# Mutations in a nanobody modelled against a bacterial DUF5615 domain-containing protein

The target was a bacterial DUF5615 domain-containing protein with the sequence: MKLLVDMNLSPRWVDVLADAGIEAAHWSAVGAFNAQDSEIMAYASASNCVGLTHDLDFGAILAATHGEKPSVVQIRAEDVSPDAIGKQIVIALRQMASELEEGALLTVDPNRTRLRLLPLQLRG

The starting binder was a nanobody, numbered here sequentially along its chain: QLQLVESGGGLVQAGGSLRLSCTASGSVSLMGWFRQGPGKEREFVAVITVRYGRIYYVDSVKGRFTISRDNAKNTLYLQMNSLKSEDTAVYYCAALLSEDIDYLYWGKGTRVTVSS

Predicted structure:
């Protein structure tokens, strides 16, 4: 399992994840510095990476496209720094590794973790 | 009640270009284009999120189609270049009202025909 860290999250996430034995790259090191954020999902899918992000856009895209990949971990917290939520994220990644390899949307906040298998069920 | 109104379809030669537009009557969190070719299932083409402008394309249109949005006009665009006969379809505008991903709303569609 390899994570791709969204531009809007700290590059320190890579080091925190590496210390926990989890391979990760920050999008700034993979894409062009000024590349469109839209390329992140395509790259994550093609490279079998799990996206790590703090916004809800990737979940909306997965729902609208009936997508099976990439798996996405959404942090829903006021403080998205590794110091604030890093331990909880590492625990969740280890607990849900099989689901994230197969295709899942994982939402993590300070009080709970919610897992949805892909593709998402959407009315309409 | 969200209304989505598409325009810009028509007949064009292979290699040509068209620009589709879609105006939404209310607030949306995501808009996109889907298409249904003759005898085929409706398929995703391109989507854009409103808040952060995140974009995703189906592989068959990458590099040829460009999705964009005018936030002030609440209008979605699809610039279609280097058109192929395989792009012939009814093109539908679609939208989500909120990032709570419960229901996808659809326009009535606009026909695109690519002649060889």
């Amino acid at each position: 399992m390899k994570l791709l860290v969204d531009m809007n999250l700290s590059p320190r996430w890579v080091d925190v994840l590496a210390d926990a034995g989890i391979e990760a790259a920050h999008w700034s090191a993979v894409g062009a510095f000024n590349a469109q954020d839209s390329e992140i999902m395509a790259y994550a899918s093609a490279s079998n990476c799990v996206g790590l992000t703090h916004d809800l856009d990737f979940g909306a895209i997965l729902a609208a496209t009936h997508g099976e990949k990439p798996s996405v971990v959404q942090i829903r917290a006021e403080d998205v720094s590794p110091d604030a939520i890093g331990k909880q994220i590492v625990i969740a990644l280890r607990q849900m590794a099989s689901e994230l390899e197969e295709g899942a949307l994982l939402t993590v906040d300070p009080n709970r973790t919610r897992l949805r298998l892909l593709p998402l069920q959407l009315r309409g | 009640q969200l209304q989505l109104v598409e325009s810009g379809g028509g007949l064009v030669q292979a290699g040509g270009s068209l620009r589709l537009s879609c105006t939404a009557s209310g607030s949306v969190s995501l808009m996109g284009w889907f298409r249904q070719g003759p005898g085929k299932e409706r398929e995703f083409v391109a989507v854009i999120t409103v808040r952060y402008g995140r974009i995703y394309y189906v592989d068959s249109v990458k590099g040829r189609f460009t999705i964009s949005r005018d936030n002030a006009k609440n209008t979605l665009y699809l610039q279609m270049n280097s058109l192929k006969s395989e792009d012939t379809a009814v093109y539908y505008c679609a939208a989500l009202l909120s990032e709570d991903i419960d229901y996808l709303y659809w326009g009535k569609g606009t026909r695109v025909t690519v002649s060889s």

All structures and binding outcomes described here were predicted by computation, and none was measured.

## S29->L

The first mutation placed leucine at binder S29, which had no stable contact with the target. The candidate scored above the starting design and became the parent sequence. L29 rested against target L56 and A60, probably covering a nonpolar patch that the small, polar serine had left exposed.

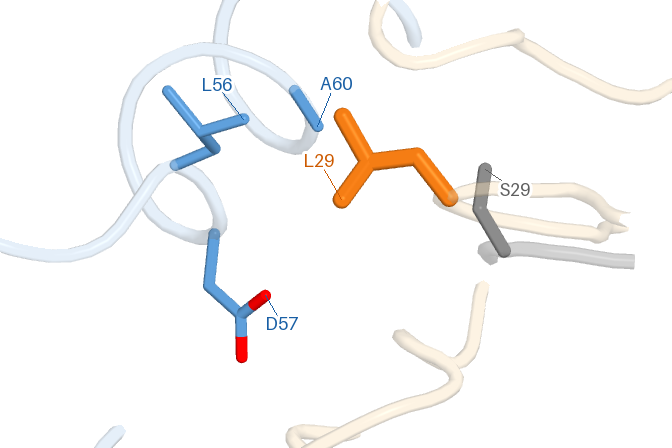
S29->L is shown with the old side chain in gray, the new one in orange, and target L56, D57 and A60 in blue. Only one of the repeated predictions is pictured each time, with dashes for its possible hydrogen bonds; the text goes by what most predictions agree on, which may be fewer bonds.

## L96->W

Binder L96, which lay against target A60, was enlarged to tryptophan. This candidate ranked lower than the parent sequence. W96 reached target A64 as well as A60, but binder L29 lost target A60, and binder L30 lost target I61 and A64. The large ring apparently displaced its neighbours from the helix.

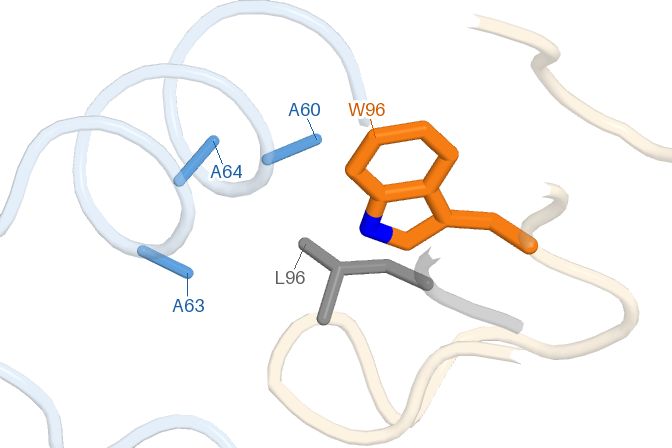
L96->W is shown beside target A60, A63 and A64.

## I55->T

Threonine replaced binder I55, which only grazed target S38. The ranking was essentially unchanged, and isoleucine was kept. T55 was equally marginal, suggesting that this side chain contributed little. Elsewhere, binder D100 exchanged its salt bridge with target R123 for a backbone hydrogen bond to target R116.

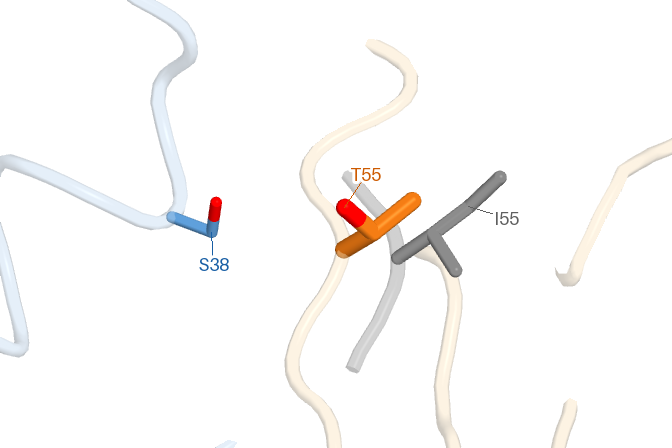
I55->T is shown near target S38.

## L29->Y

Binder L29, in contact with target L56 and A60, was changed to tyrosine. The result scored far below the parent sequence. Y29 kept A60 and hydrogen-bonded to target D57, but left L56, while binder L30, Y52 and R54 lost packing nearby. The bulkier, more polar ring may have disturbed the fit around D57.

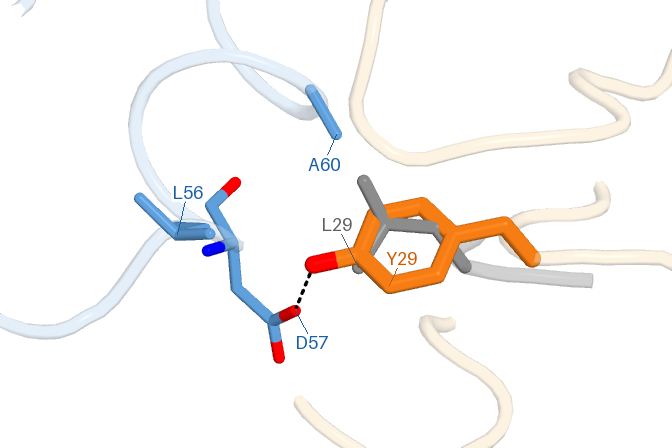
L29->Y is shown with target L56, D57 and A60.

## R54->P

Proline was substituted for binder R54, which formed salt bridges with target D37, D55 and D57 and also touched F58 and I61. The candidate ranked far lower, and no reliable complex was predicted. Proline removed the positive charge facing this acidic cluster and may also have distorted the backbone.

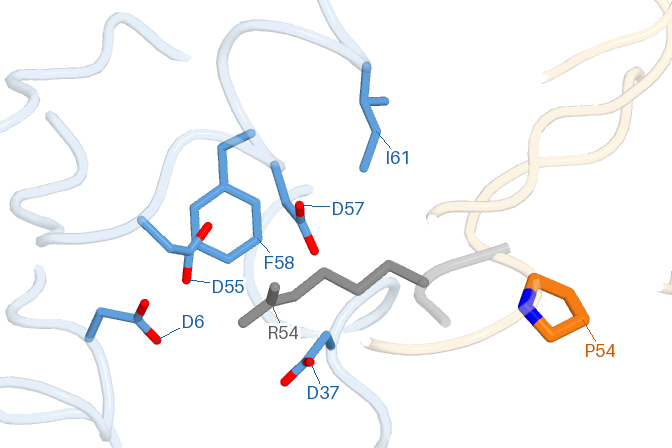
R54->P is laid onto the earlier design's pose, with target D6, D37, D55, D57, F58 and I61.

## R54->Y

The same arginine, bridging the target's aspartates, was next replaced by tyrosine. This mutation scored far below the parent sequence. Y54 lay against target D37 and D57 and hydrogen-bonded to D37, but a neutral ring seemingly could not compensate for the lost salt bridges.

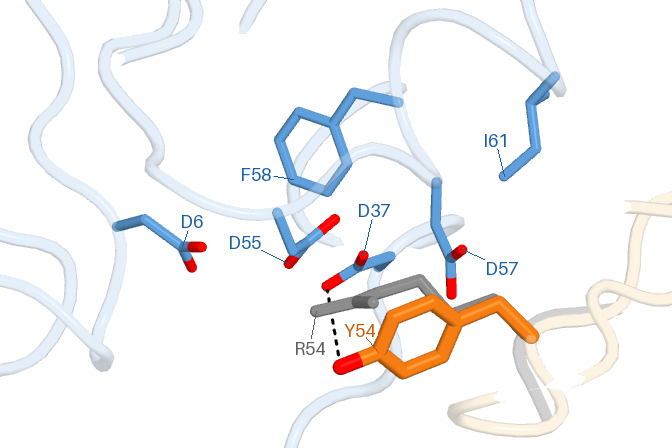
R54->Y is shown among target D6, D37, D55, D57, F58 and I61.

## R54->K

Lysine was then placed at binder position 54, where arginine engaged target D37, D55 and D57. The candidate ranked lower, though less severely than with proline or tyrosine. K54 still touched D37 and D57 but formed a salt bridge only with D37. Charge therefore appeared to help, with arginine's longer reach and broad guanidinium group better able to span the cluster.

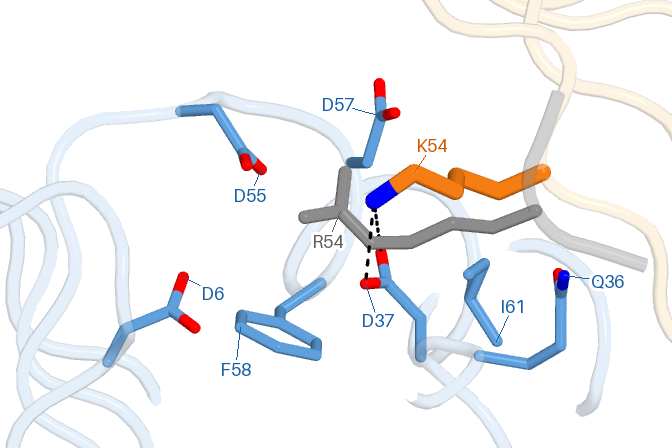
R54->K is shown with target D6, Q36, D37, D55, D57, F58 and I61.

## Y103->L

Binder Y103, which lay against R123 and G124 at the target's C-terminus, became leucine. The candidate scored far below the parent sequence. L103 retained only R123. A flat aromatic ring may suit this surface better, although the small contact change did not fully explain so large a drop.

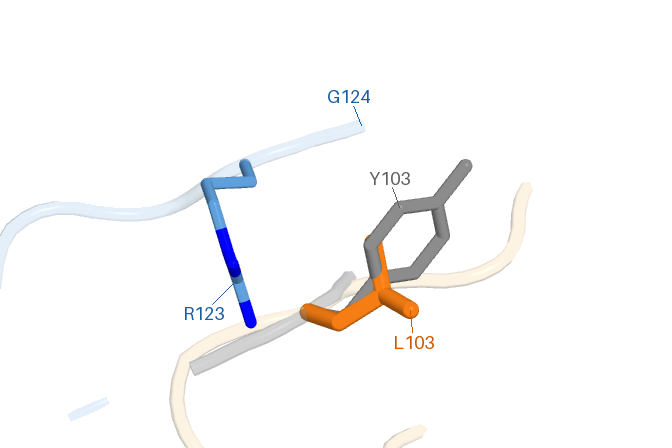
Y103->L is shown beside target R123 and G124.

## D100->E

Binder D100, salt-bridged to target R123, was lengthened to glutamate. This variant ranked lower. E100 paired with target R114 instead and made a backbone hydrogen bond to target R116, while binder D102 took over R123 and binder L104 lost target L122. The extra length may have shifted the loop along the target's tail.

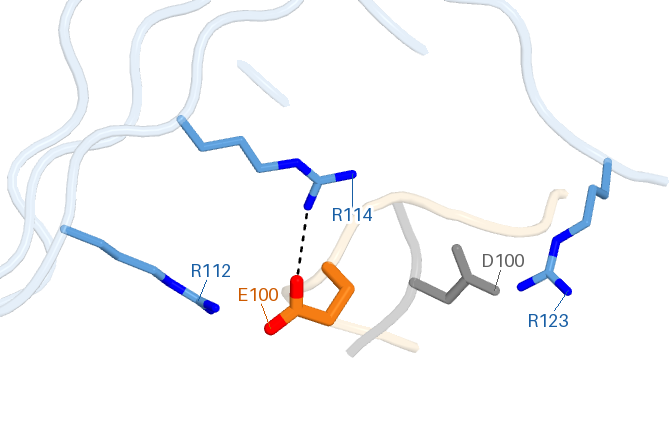
D100->E is shown with target R112, R114 and R123.

## T49->N

Asparagine replaced binder T49, which hydrogen-bonded to target D57 and sat against D57 and I61. The candidate scored far below the parent sequence and could not be placed confidently on the target. Threonine's compact pairing of hydroxyl and methyl groups probably suited the adjacent acidic and nonpolar residues in a way that an amide could not.

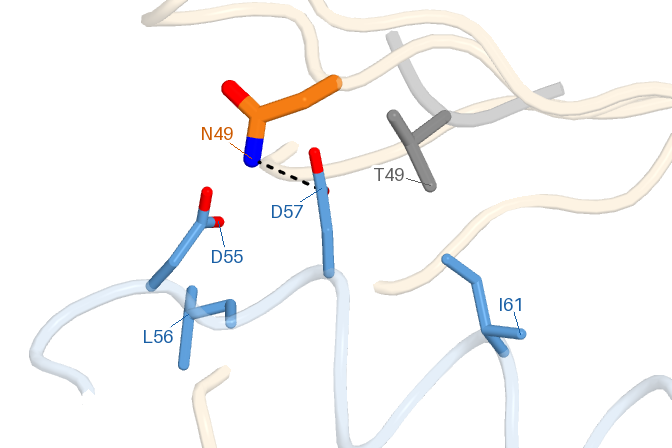
T49->N is shown with target D55, L56, D57 and I61.

## L104->W

Binder L104, which touched target L122 and shared a backbone hydrogen bond with target R123, was mutated to tryptophan. The resulting design ranked lower. W104 preserved these interactions and reached target A64, but binder L29 lost its packing and binder L30 lost target I61. As at position 96, added bulk seemed to come at the expense of existing helix contacts.

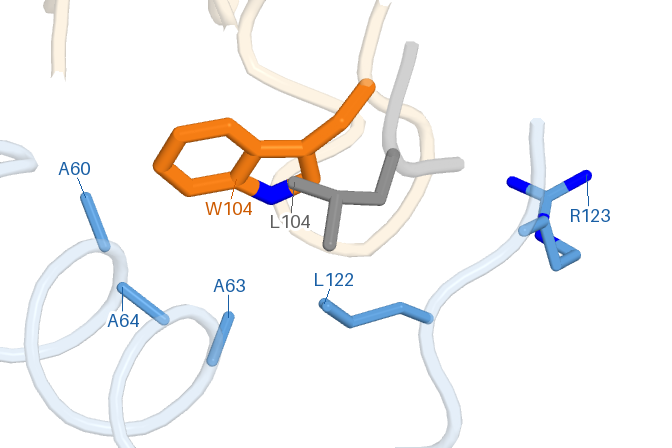
L104->W is shown with target A60, A63, A64, L122 and R123.

## I55->L

Binder I55, at the fringe of target S38, was exchanged for its isomer leucine. The candidate scored about level with the parent sequence and was not carried forward. L55 packed against S38 and formed a backbone hydrogen bond with it, while binder F34 lost target A64. Together with the threonine result, this suggested a tolerant position.

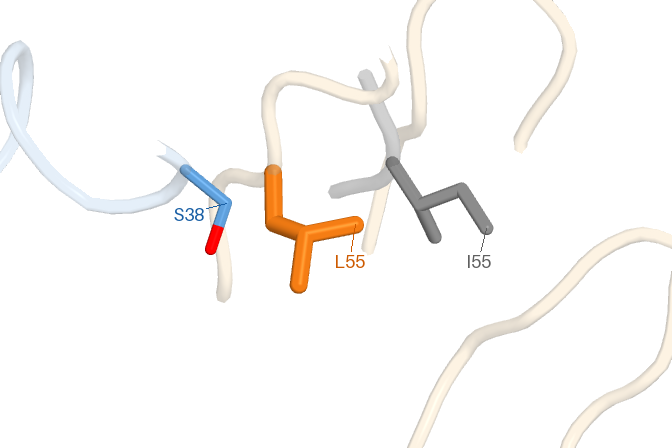
I55->L is shown next to target S38.

## I101->Y

Tyrosine was introduced at binder I101, which only brushed target G59, A63, L105, R116 and L122. This candidate ranked higher and became the parent sequence, retaining L29. Y101 packed against target G59, A60, A63, L105 and L120, hydrogen-bonded to target Q74 and the L56 backbone, and made a backbone hydrogen bond to target R116. The ring probably filled a space between helix and strands while its hydroxyl found polar partners. That apparently outweighed the loss of binder L29's contact with A60 and of salt bridges from binder D100 and D102.

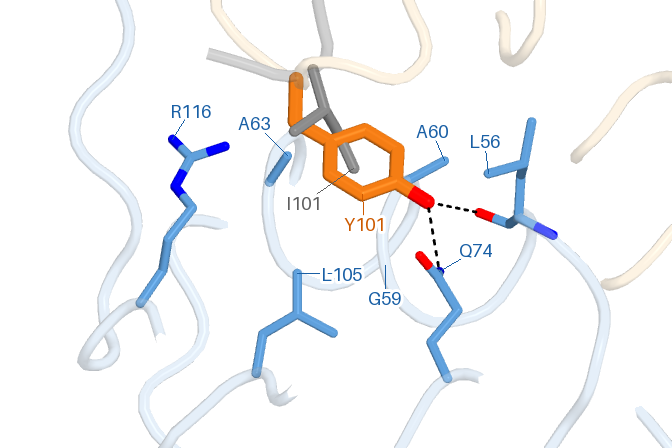
I101->Y is shown among target L56, G59, A60, A63, Q74, L105 and R116.

## T49->N with Y101 present

In the new parent sequence, binder T49 still touched target I61 and hydrogen-bonded to target D57, and it was again changed to asparagine. The candidate ranked far lower, once more without a dependable pose. The contacts added by Y101 evidently did not make up for losing threonine.

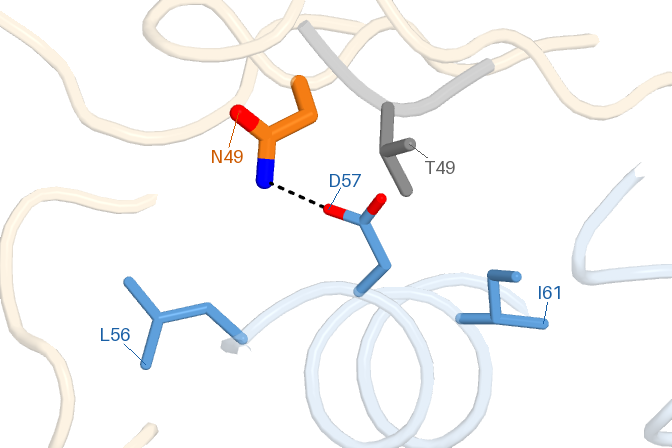
T49->N is shown beside target L56, D57 and I61.

## L30->W

Binder L30, nestled against target A60, I61 and A64, was replaced by tryptophan. The mutation scored far below the parent sequence. No trustworthy arrangement of the complex emerged, possibly because this closely fitted helix face left no room for an indole ring.

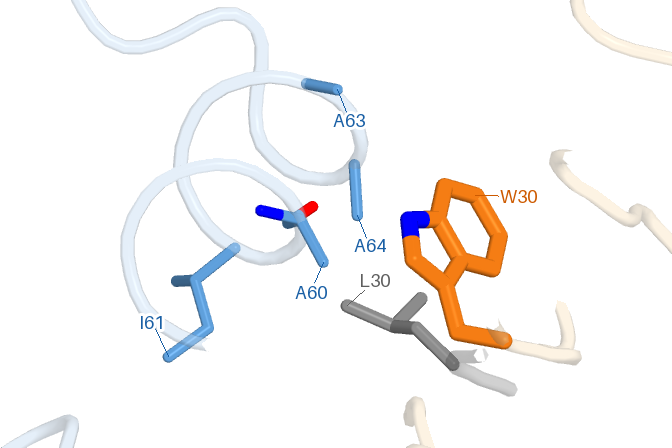
L30->W is shown with target A60, I61, A63 and A64.

## L96->D

Aspartate took the place of binder L96, which rested on target A60. The candidate ranked far lower, and its position on the target was uncertain. Burying a charge against alanine was probably costly. Taken with the tryptophan result, this pointed to a preference for a medium-sized nonpolar residue.

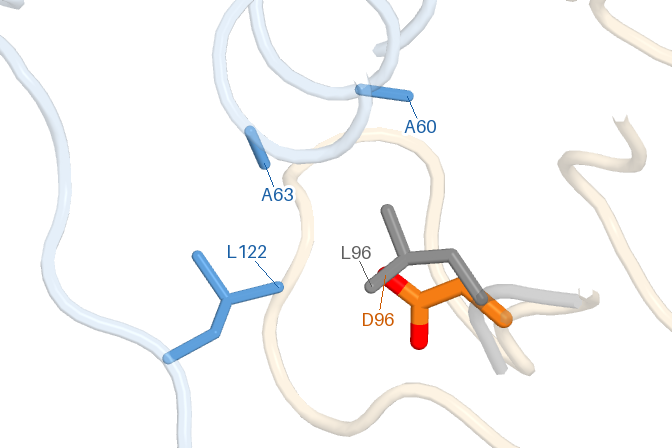
L96->D is laid onto the earlier design's pose, with target A60, A63 and L122.

## S29->L/I101->Y

The best design carried S29->L/I101->Y and ranked far higher than the start, with a confidently predicted interface. Its sequence was: QLQLVESGGGLVQAGGSLRLSCTASGSVLLMGWFRQGPGKEREFVAVITVRYGRIYYVDSVKGRFTISRDNAKNTLYLQMNSLKSEDTAVYYCAALLSEDYDYLYWGKGTRVTVSS

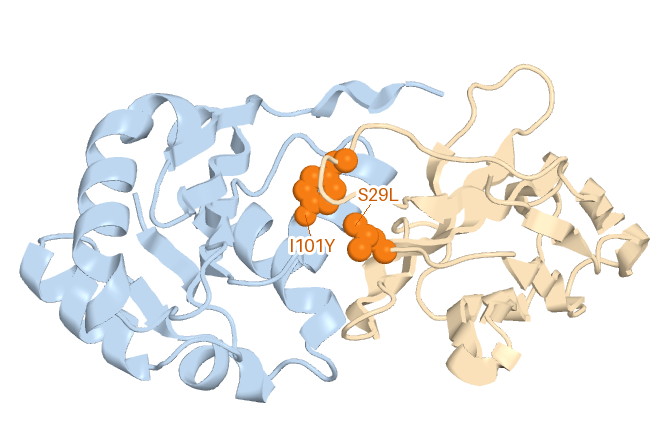
The whole final complex is shown with the target in pale blue, the binder in pale orange, and the side chains changed by S29->L/I101->Y as orange spheres.

The predictions favored a binder that covered the target helix from L56 to T65 with moderately sized nonpolar side chains, notably leucines at binder positions 29, 30 and 96. Around target D55 and D57, they favored arginine at binder position 54 for charge and reach, and threonine at 49 for a compact hydrogen bond. Tyrosine was preferred at binder position 101, where it combined packing with hydrogen bonding, and at 103, against the target's tail. Binder position 55 tolerated both substitutions tried.

Predicted binding suffered with large rings at binder positions 29, 30, 96 and 104, a negative charge at 96, a longer acid at 100, and every replacement tried for T49, R54 or Y103. Aromatic bulk was favored where it appeared to fill a loosely occupied space, and disfavored where its new contacts displaced existing packing on the helix.